# Minibinder design against a YaiI/YqxD family protein

The target was a YaiI/YqxD family protein from Pseudoramibacter alactolyticus.

Target sequence: MKIILDVDTTPRAARNICDTIAQQFGLSLVSVSDIDRDAGDPRERTDRILAALTRNDIVVTDDYTLADRIYEHAMAAVSPKGFVFTAANMDELLYERYLKNKKAAEAPTPAPSKRGLARRARAEERAFTSLMLDLISPVSKEL

Starting minibinder: MEERRERRRRLREVIKEEARILARLFAQMARLFAQMNDADDDEEREELEEQIATLFDIAEELSEKIRRHAEELRRN

All structures and binding effects described here, however plausible, are computed predictions rather than measurements.

## The face against the target's helices

Trial 1 combined the binder mutations L25R, T54S and E61Y. In the starting design, L25 on helix 1 rested against the target's Q24. On helix 2, T54 lay against the target's N16, I17 and T20, while E61 touched target residues R126 and T129 and formed a salt bridge with R126. The predicted outcome was a greatly destabilized complex, and the starting design remained the current lead. The variant could not be placed reliably on the target, so its contacts were unknown. Removing nonpolar surface at two positions and a negative charge at a third may have been too much at once.

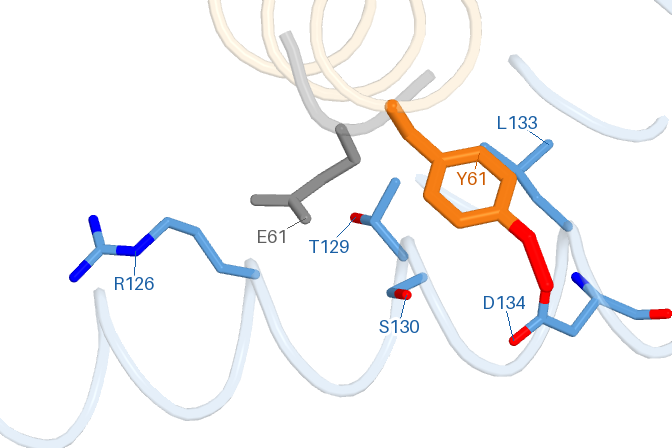
E61Y near target residues R126, T129, S130, L133 and D134, with the old side chain in gray, the new one in orange and the target's residues in blue. Only one of the repeated predictions is pictured each time, with dashes for its possible hydrogen bonds; a bond that most other predictions lack is treated as absent in the text.

Trial 2 introduced E6R, E50I and H69I. The binder's E6 and H69 had no consistent contact with the target, whereas E50 had a salt bridge to the target's R12 and a hydrogen bond to its N16. The binder bearing these mutations was predicted to engage the target more tightly, and it became the current lead.

R6 still made no contact and I50 only grazed the target's N16, but I69 settled against the target's V139. The binder also shifted, letting its R7 and R10 hydrogen-bond to the target backbone at V139 and P138, with R7 also resting on the target's K141. Binder residues V14, T54 and L55 lost their contacts with target residues L143, T20 and Q24, respectively. A better hold on the loop around V139 could explain the gain, though no single mutation could be credited.

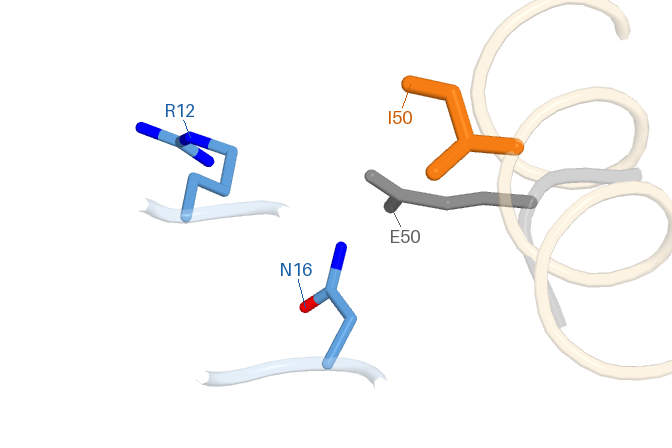
E50I beside target residues R12 and N16.

Trial 3 tested E18H, E60Y and E61Q. The binder's E18 had only brushed the target's S137, and E60 had only brushed the target's R126. E61 still lay against the target's R126 and T129, with its salt bridge to R126. As for this combination, the binder ended up with worse predicted binding, and the current lead was kept.

H18 hydrogen-bonded to the target's S137, and Y60 found no partner. Q61 touched the target's T129 and S130 and hydrogen-bonded to the backbone at R126 and S130. The binder's K65 gained a salt bridge to the target's D134, but R7 and R10 lost their hold on the loop. Removing acidic side chains near the target's R126 was a plausible cost, although E18H may also have contributed.

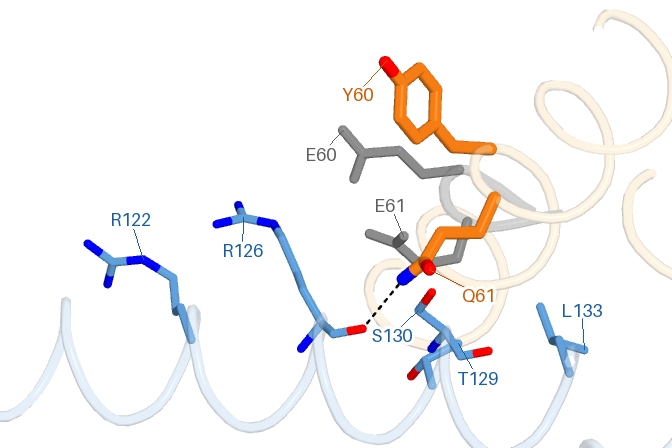
E61Q and E60Y with target residues R122, R126, T129, S130 and L133.

## The target's C-terminal loop and adjoining helix

Trial 4 made R10E, I21A and E60A. The binder's R10 had hydrogen-bonded to the target backbone at P138, I21 had leaned on the target's F25, and E60 had lightly touched the target's R126. This variant was predicted to bind about as tightly as the current lead and was not carried forward.

E10 lay against the target's V139 and S140, hydrogen-bonding to both the backbone and side chain of S140. A21 still reached the target's F25, while A60 touched nothing. Elsewhere the binder regained contacts through T54, L55 and K65, but lost R24's hydrogen bond to the target's Q24 backbone and I69's contact with the target's V139. Gains and losses apparently balanced.

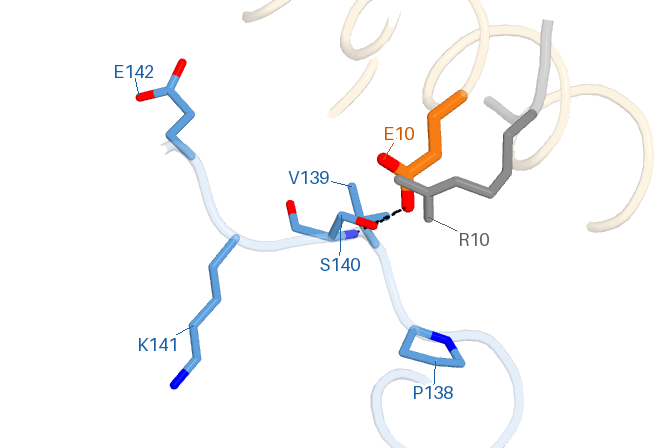
R10E alongside target residues P138, V139, S140, K141 and E142.

Trial 5 brought together E3R, E61T and K65L. The binder's E3 had no regular partner, and E61 had its contacts with the target's R126 and T129, including the salt bridge. K65 had hydrogen-bonded to the target backbone at L133 and S137 and rested on the target's V139. With these mutations, the complex was expected to be less stable, so the current lead stood.

R3 made no contact, T61 touched the target's S130 and L133, and L65 lay against that same L133. The binder's R7 and R10 lost their loop backbone bonds, despite a new salt bridge from R10 to the target's E142. This was another setback involving E61, suggesting that a long, acidic side chain suited the spot beside the target's R126, though the mutation was not isolated.

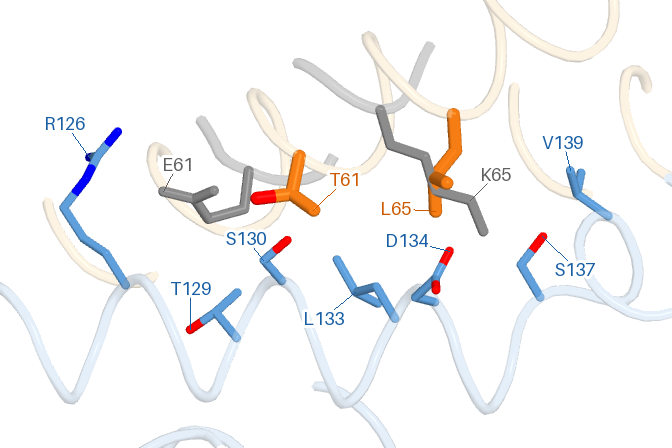
K65L and E61T among target residues R126, T129, S130, L133, D134, S137 and V139.

## Along binder helix 2

Trial 6 made I50E alone, restoring the starting residue where isoleucine had only grazed the target's N16. There was reason to expect stronger binding from this mutation, and the variant became the current lead. E50 recovered its salt bridge with the target's R12. A carboxylate probably suited this polar, positively charged spot better than a hydrophobic group with little to cover. By inference, trial 2 had gained in spite of E50I, through E6R, H69I or both.

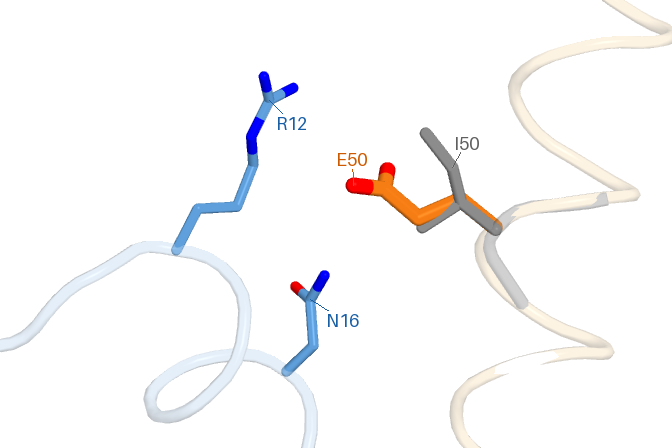
I50E beside target residues R12 and N16.

Trial 7 tested R68M, where the binder's arginine had formed a salt bridge with the target's D134. The computed outcome was a strong destabilization of the complex, and the mutation was dropped. M68 made no lasting contact. The binder's R7 and R10 left the target backbone at V139 and P138 and turned to the target's E142, while the binder's E18 hydrogen-bonded to the target's S137. Losing an anchor without gaining a replacement at that position may have unsettled this end of the interface.

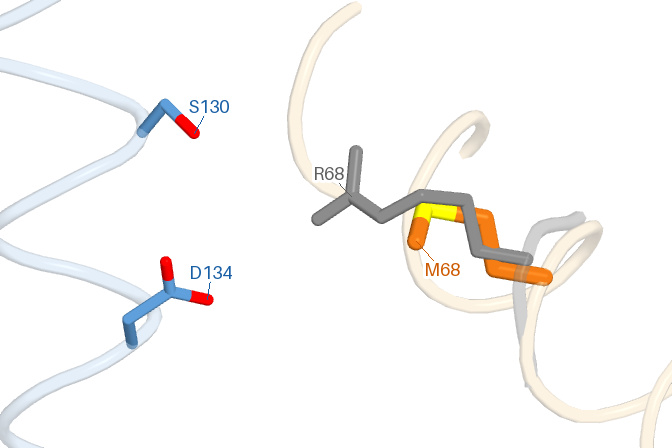
R68M near target residues S130 and D134.

Trial 8 made A53H at a binder position with no consistent target contact. The binder bearing it was modelled as engaging the target about as tightly as the current lead, which was retained. H53 did not reach the target either, so the larger side chain apparently had nothing to add.

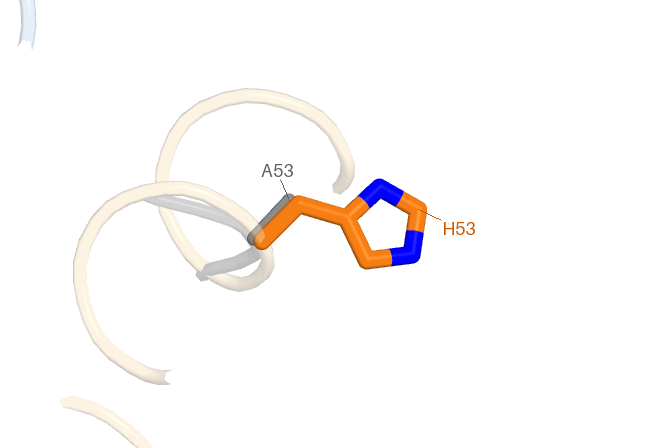
A53H, with no target residue close enough to be drawn.

Trial 9 introduced D57V. The binder's aspartate had formed a salt bridge with the target's R122 but also sat close to the target's negatively charged E125. As for D57V, the binder ended up with better predicted binding, and this variant became the current lead. V57 nestled against the target's I17 and R126. Relief of the charge repulsion, together with new nonpolar contact, probably outweighed the lost salt bridge. Valine can pack against both an isoleucine and the hydrocarbon stem of an arginine.

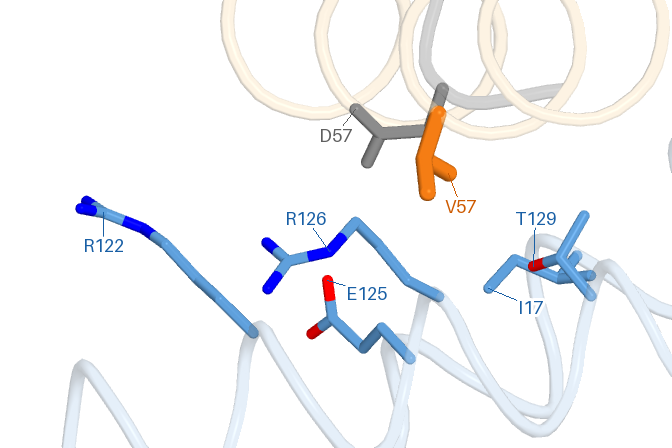
D57V among target residues I17, R122, E125, R126 and T129.

Trial 10 returned to the binder's R68, the salt-bridge partner of the target's D134, with R68Y. This variant was predicted to bind about as tightly as the current lead, so arginine stayed. Y68 lay against the target's V139. The salt bridge therefore seemed replaceable: the aromatic ring found a compensating contact, which methionine had not done in the earlier lead.

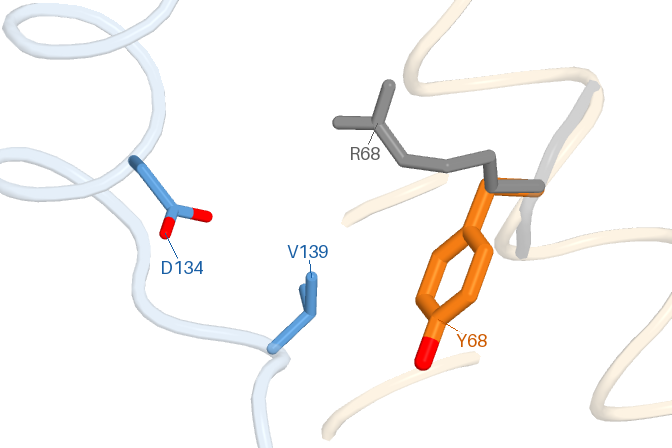
R68Y with target residues D134 and V139.

## The far end of binder helix 1

Trial 11 made Q35A, where the binder's glutamine had no regular contact with the target. With alanine there, the complex was expected to be as stable as before, and the current lead was unchanged. A35 also stayed clear of the target, which likely explained the lack of effect.

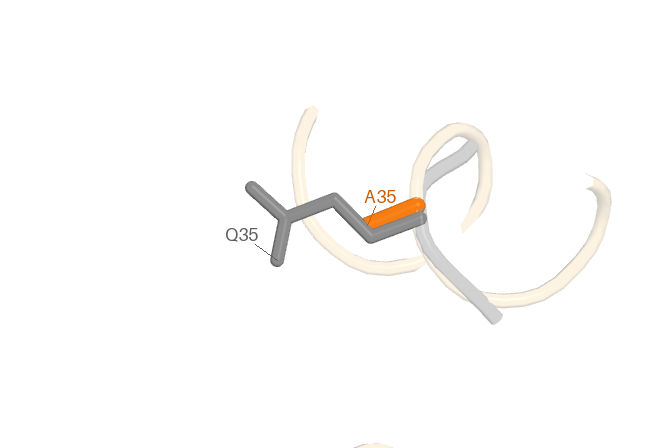
Q35A, with no target residue near enough to show.

Trial 12 tested R31E at another binder position without a target partner. There was reason to expect neither stronger nor weaker binding, and the mutation was not kept. E31 made no contact either, so the charge reversal was presumably too far from the interface to matter.

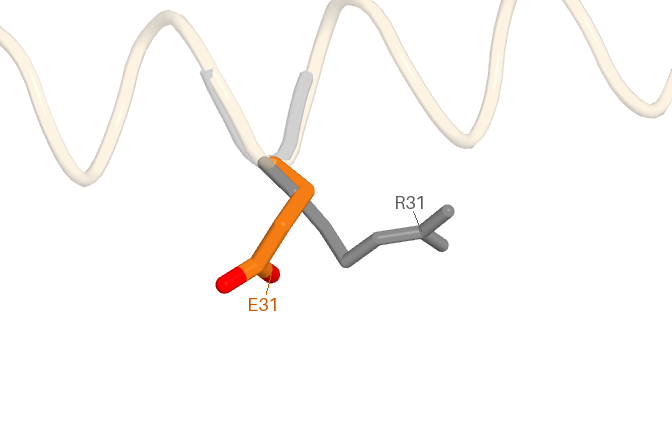
R31E, with no target residue within drawing range.

## Around target residues I17, L133 and S137 to V139

Trial 13 combined V14T, K65L and A70K. The binder's V14 had rested on the target's V139, K65 had hydrogen-bonded to the target backbone at L133 and S137, and A70 had no partner. The predicted outcome was essentially unchanged stability, leaving the current lead in place.

T14 touched the target's P138 and V139, L65 lay against the target's L133, and K70 made no contact. The binder's R7 and R10 lost their usual backbone bonds, and its L62 left the target's L133. In exchange, R7 paired with the target's E142 and the binder's E18 bonded to the target's S137. Since K65L was tolerated here, E61T became the likelier cause of the decline in trial 5, although the accompanying mutations and the lead differed.

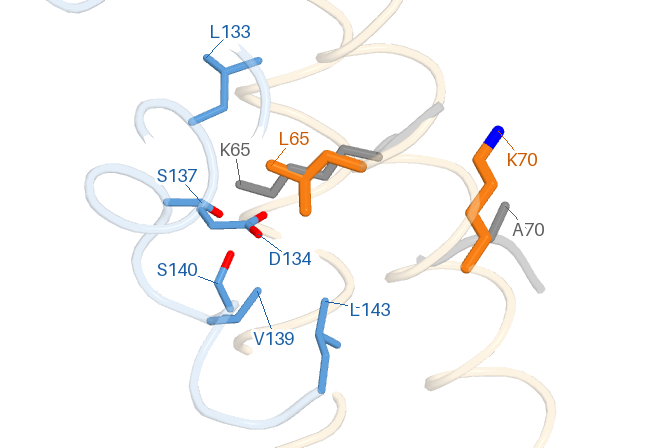
K65L and A70K with target residues L133, D134, S137, V139, S140 and L143.

Trial 14 made V57I, enlarging the binder valine that sat against the target's I17 and R126. The binder bearing isoleucine was predicted to engage the target about as tightly as the current lead, and valine was kept. I57 touched the target's E125 and T129 instead. Both side chains were uncharged and branched, suggesting that avoiding a negative charge beside E125 mattered more than the exact packing partners.

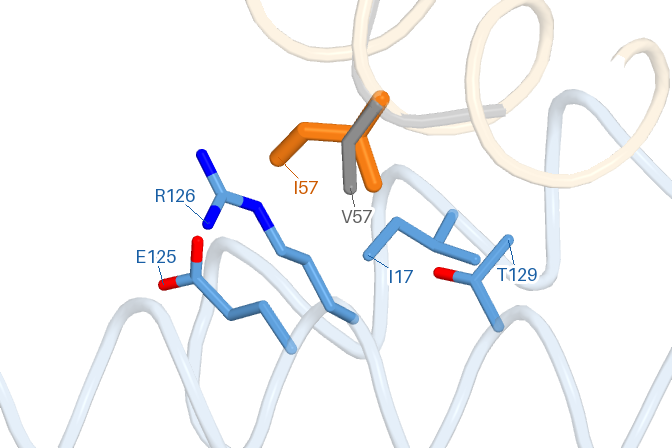
V57I among target residues I17, E125, R126 and T129.

Trial 15 tested R10K, where the binder's arginine had hydrogen-bonded to the target backbone at P138. As for R10K, predicted binding ended up about the same, and the current lead stood. K10 only skimmed the target's P138. That hydrogen bond seemed to contribute little by itself, in keeping with the tolerance of glutamate here in trial 4.

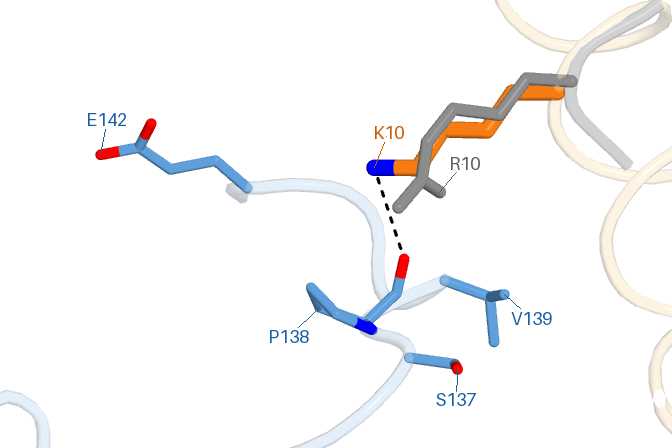
R10K near target residues S137, P138, V139 and E142.

Trial 16 introduced R7N, replacing the binder arginine that hydrogen-bonded to the target backbone at V139. The variant was computed to bind about as tightly as the current lead and was not adopted. N7 just brushed the target's K141. The binder's V14 moved from the target's V139 to S137, and its K65 came to rest on the target's L133. The loop contacts appeared able to rearrange at little cost.

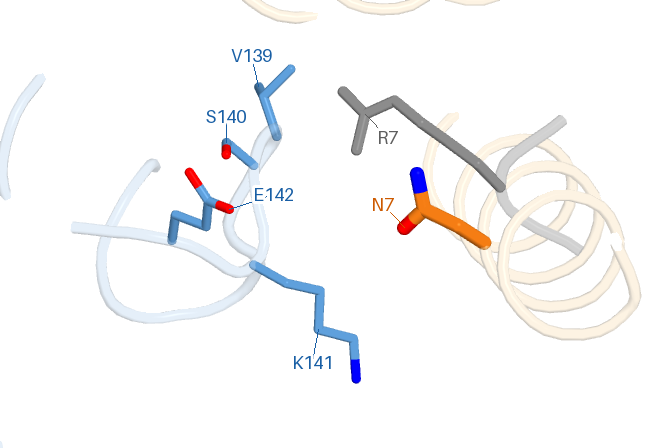
R7N alongside target residues V139, S140, K141 and E142.

Trial 17 made E18Q, where the binder's glutamate had only a light contact with the target's S137. With glutamine there, the complex was expected to be less stable, and the mutation was discarded.

Q18 kept the same faint contact, so the local interaction did not explain the result. Elsewhere, the binder's R7 and R10 lost their loop backbone bonds, its E61 stopped packing against the target's R126, and its K65 engaged the target's S130. The negative charge at position 18 may have helped position the binder indirectly, which would also fit the decline with E18H in trial 3.

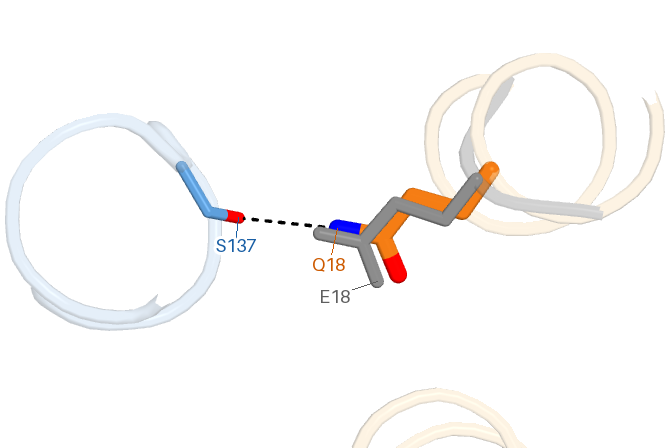
E18Q next to target residue S137.

## The complex as a whole

The best design was the lead from trial 9, which differed from the start by E6R, D57V and H69I. Its interface was modelled with confidence, and its predicted binding was far better than that of the starting design.

Final minibinder: MEERRRRRRRLREVIKEEARILARLFAQMARLFAQMNDADDDEEREELEEQIATLFVIAEELSEKIRRIAEELRRN

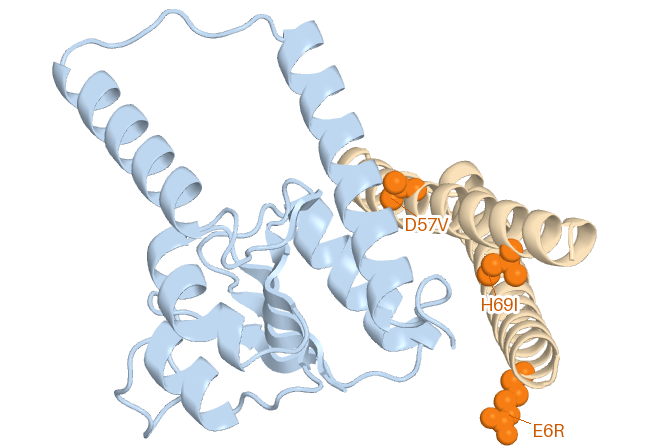
The whole final complex, with the target in pale blue, the binder in pale orange and the side chains that differ from the start as orange spheres.

## What the target wanted from a binder

The predictions favored a largely nonpolar center on binder helix 2. T54, V57 and I58 covered the target's I17 and nearby residues, and L62 met the target's L133. Position 57 did better with valine or isoleucine than with aspartate, probably because of the target's nearby E125. On helix 1, I21 and L25 lay against the target's F25 and Q24, and R24 hydrogen-bonded to that Q24. The target's V139 gathered a second hydrophobic cluster from binder residues L11, V14 and I69.

Around these patches, the predictions favored glutamate at binder position 50, opposite the target's R12, and at position 18, for less clear reasons. Glutamate also looked preferable at 61, beside the target's R126, although it was only ever replaced in combinations. Position 68 appeared to need a side chain that reached the target, either arginine to D134 or tyrosine to V139. The backbone hydrogen bonds from the binder's R7, R10 and K65 seemed more negotiable, and mutations at the noncontacting positions 31, 35 and 53 made no appreciable difference.

The choices to avoid, on these predictions, were methionine at 68, aspartate at 57, isoleucine at 50, removal of the charge at 18 or 61, and the combination of L25R, T54S and E61Y.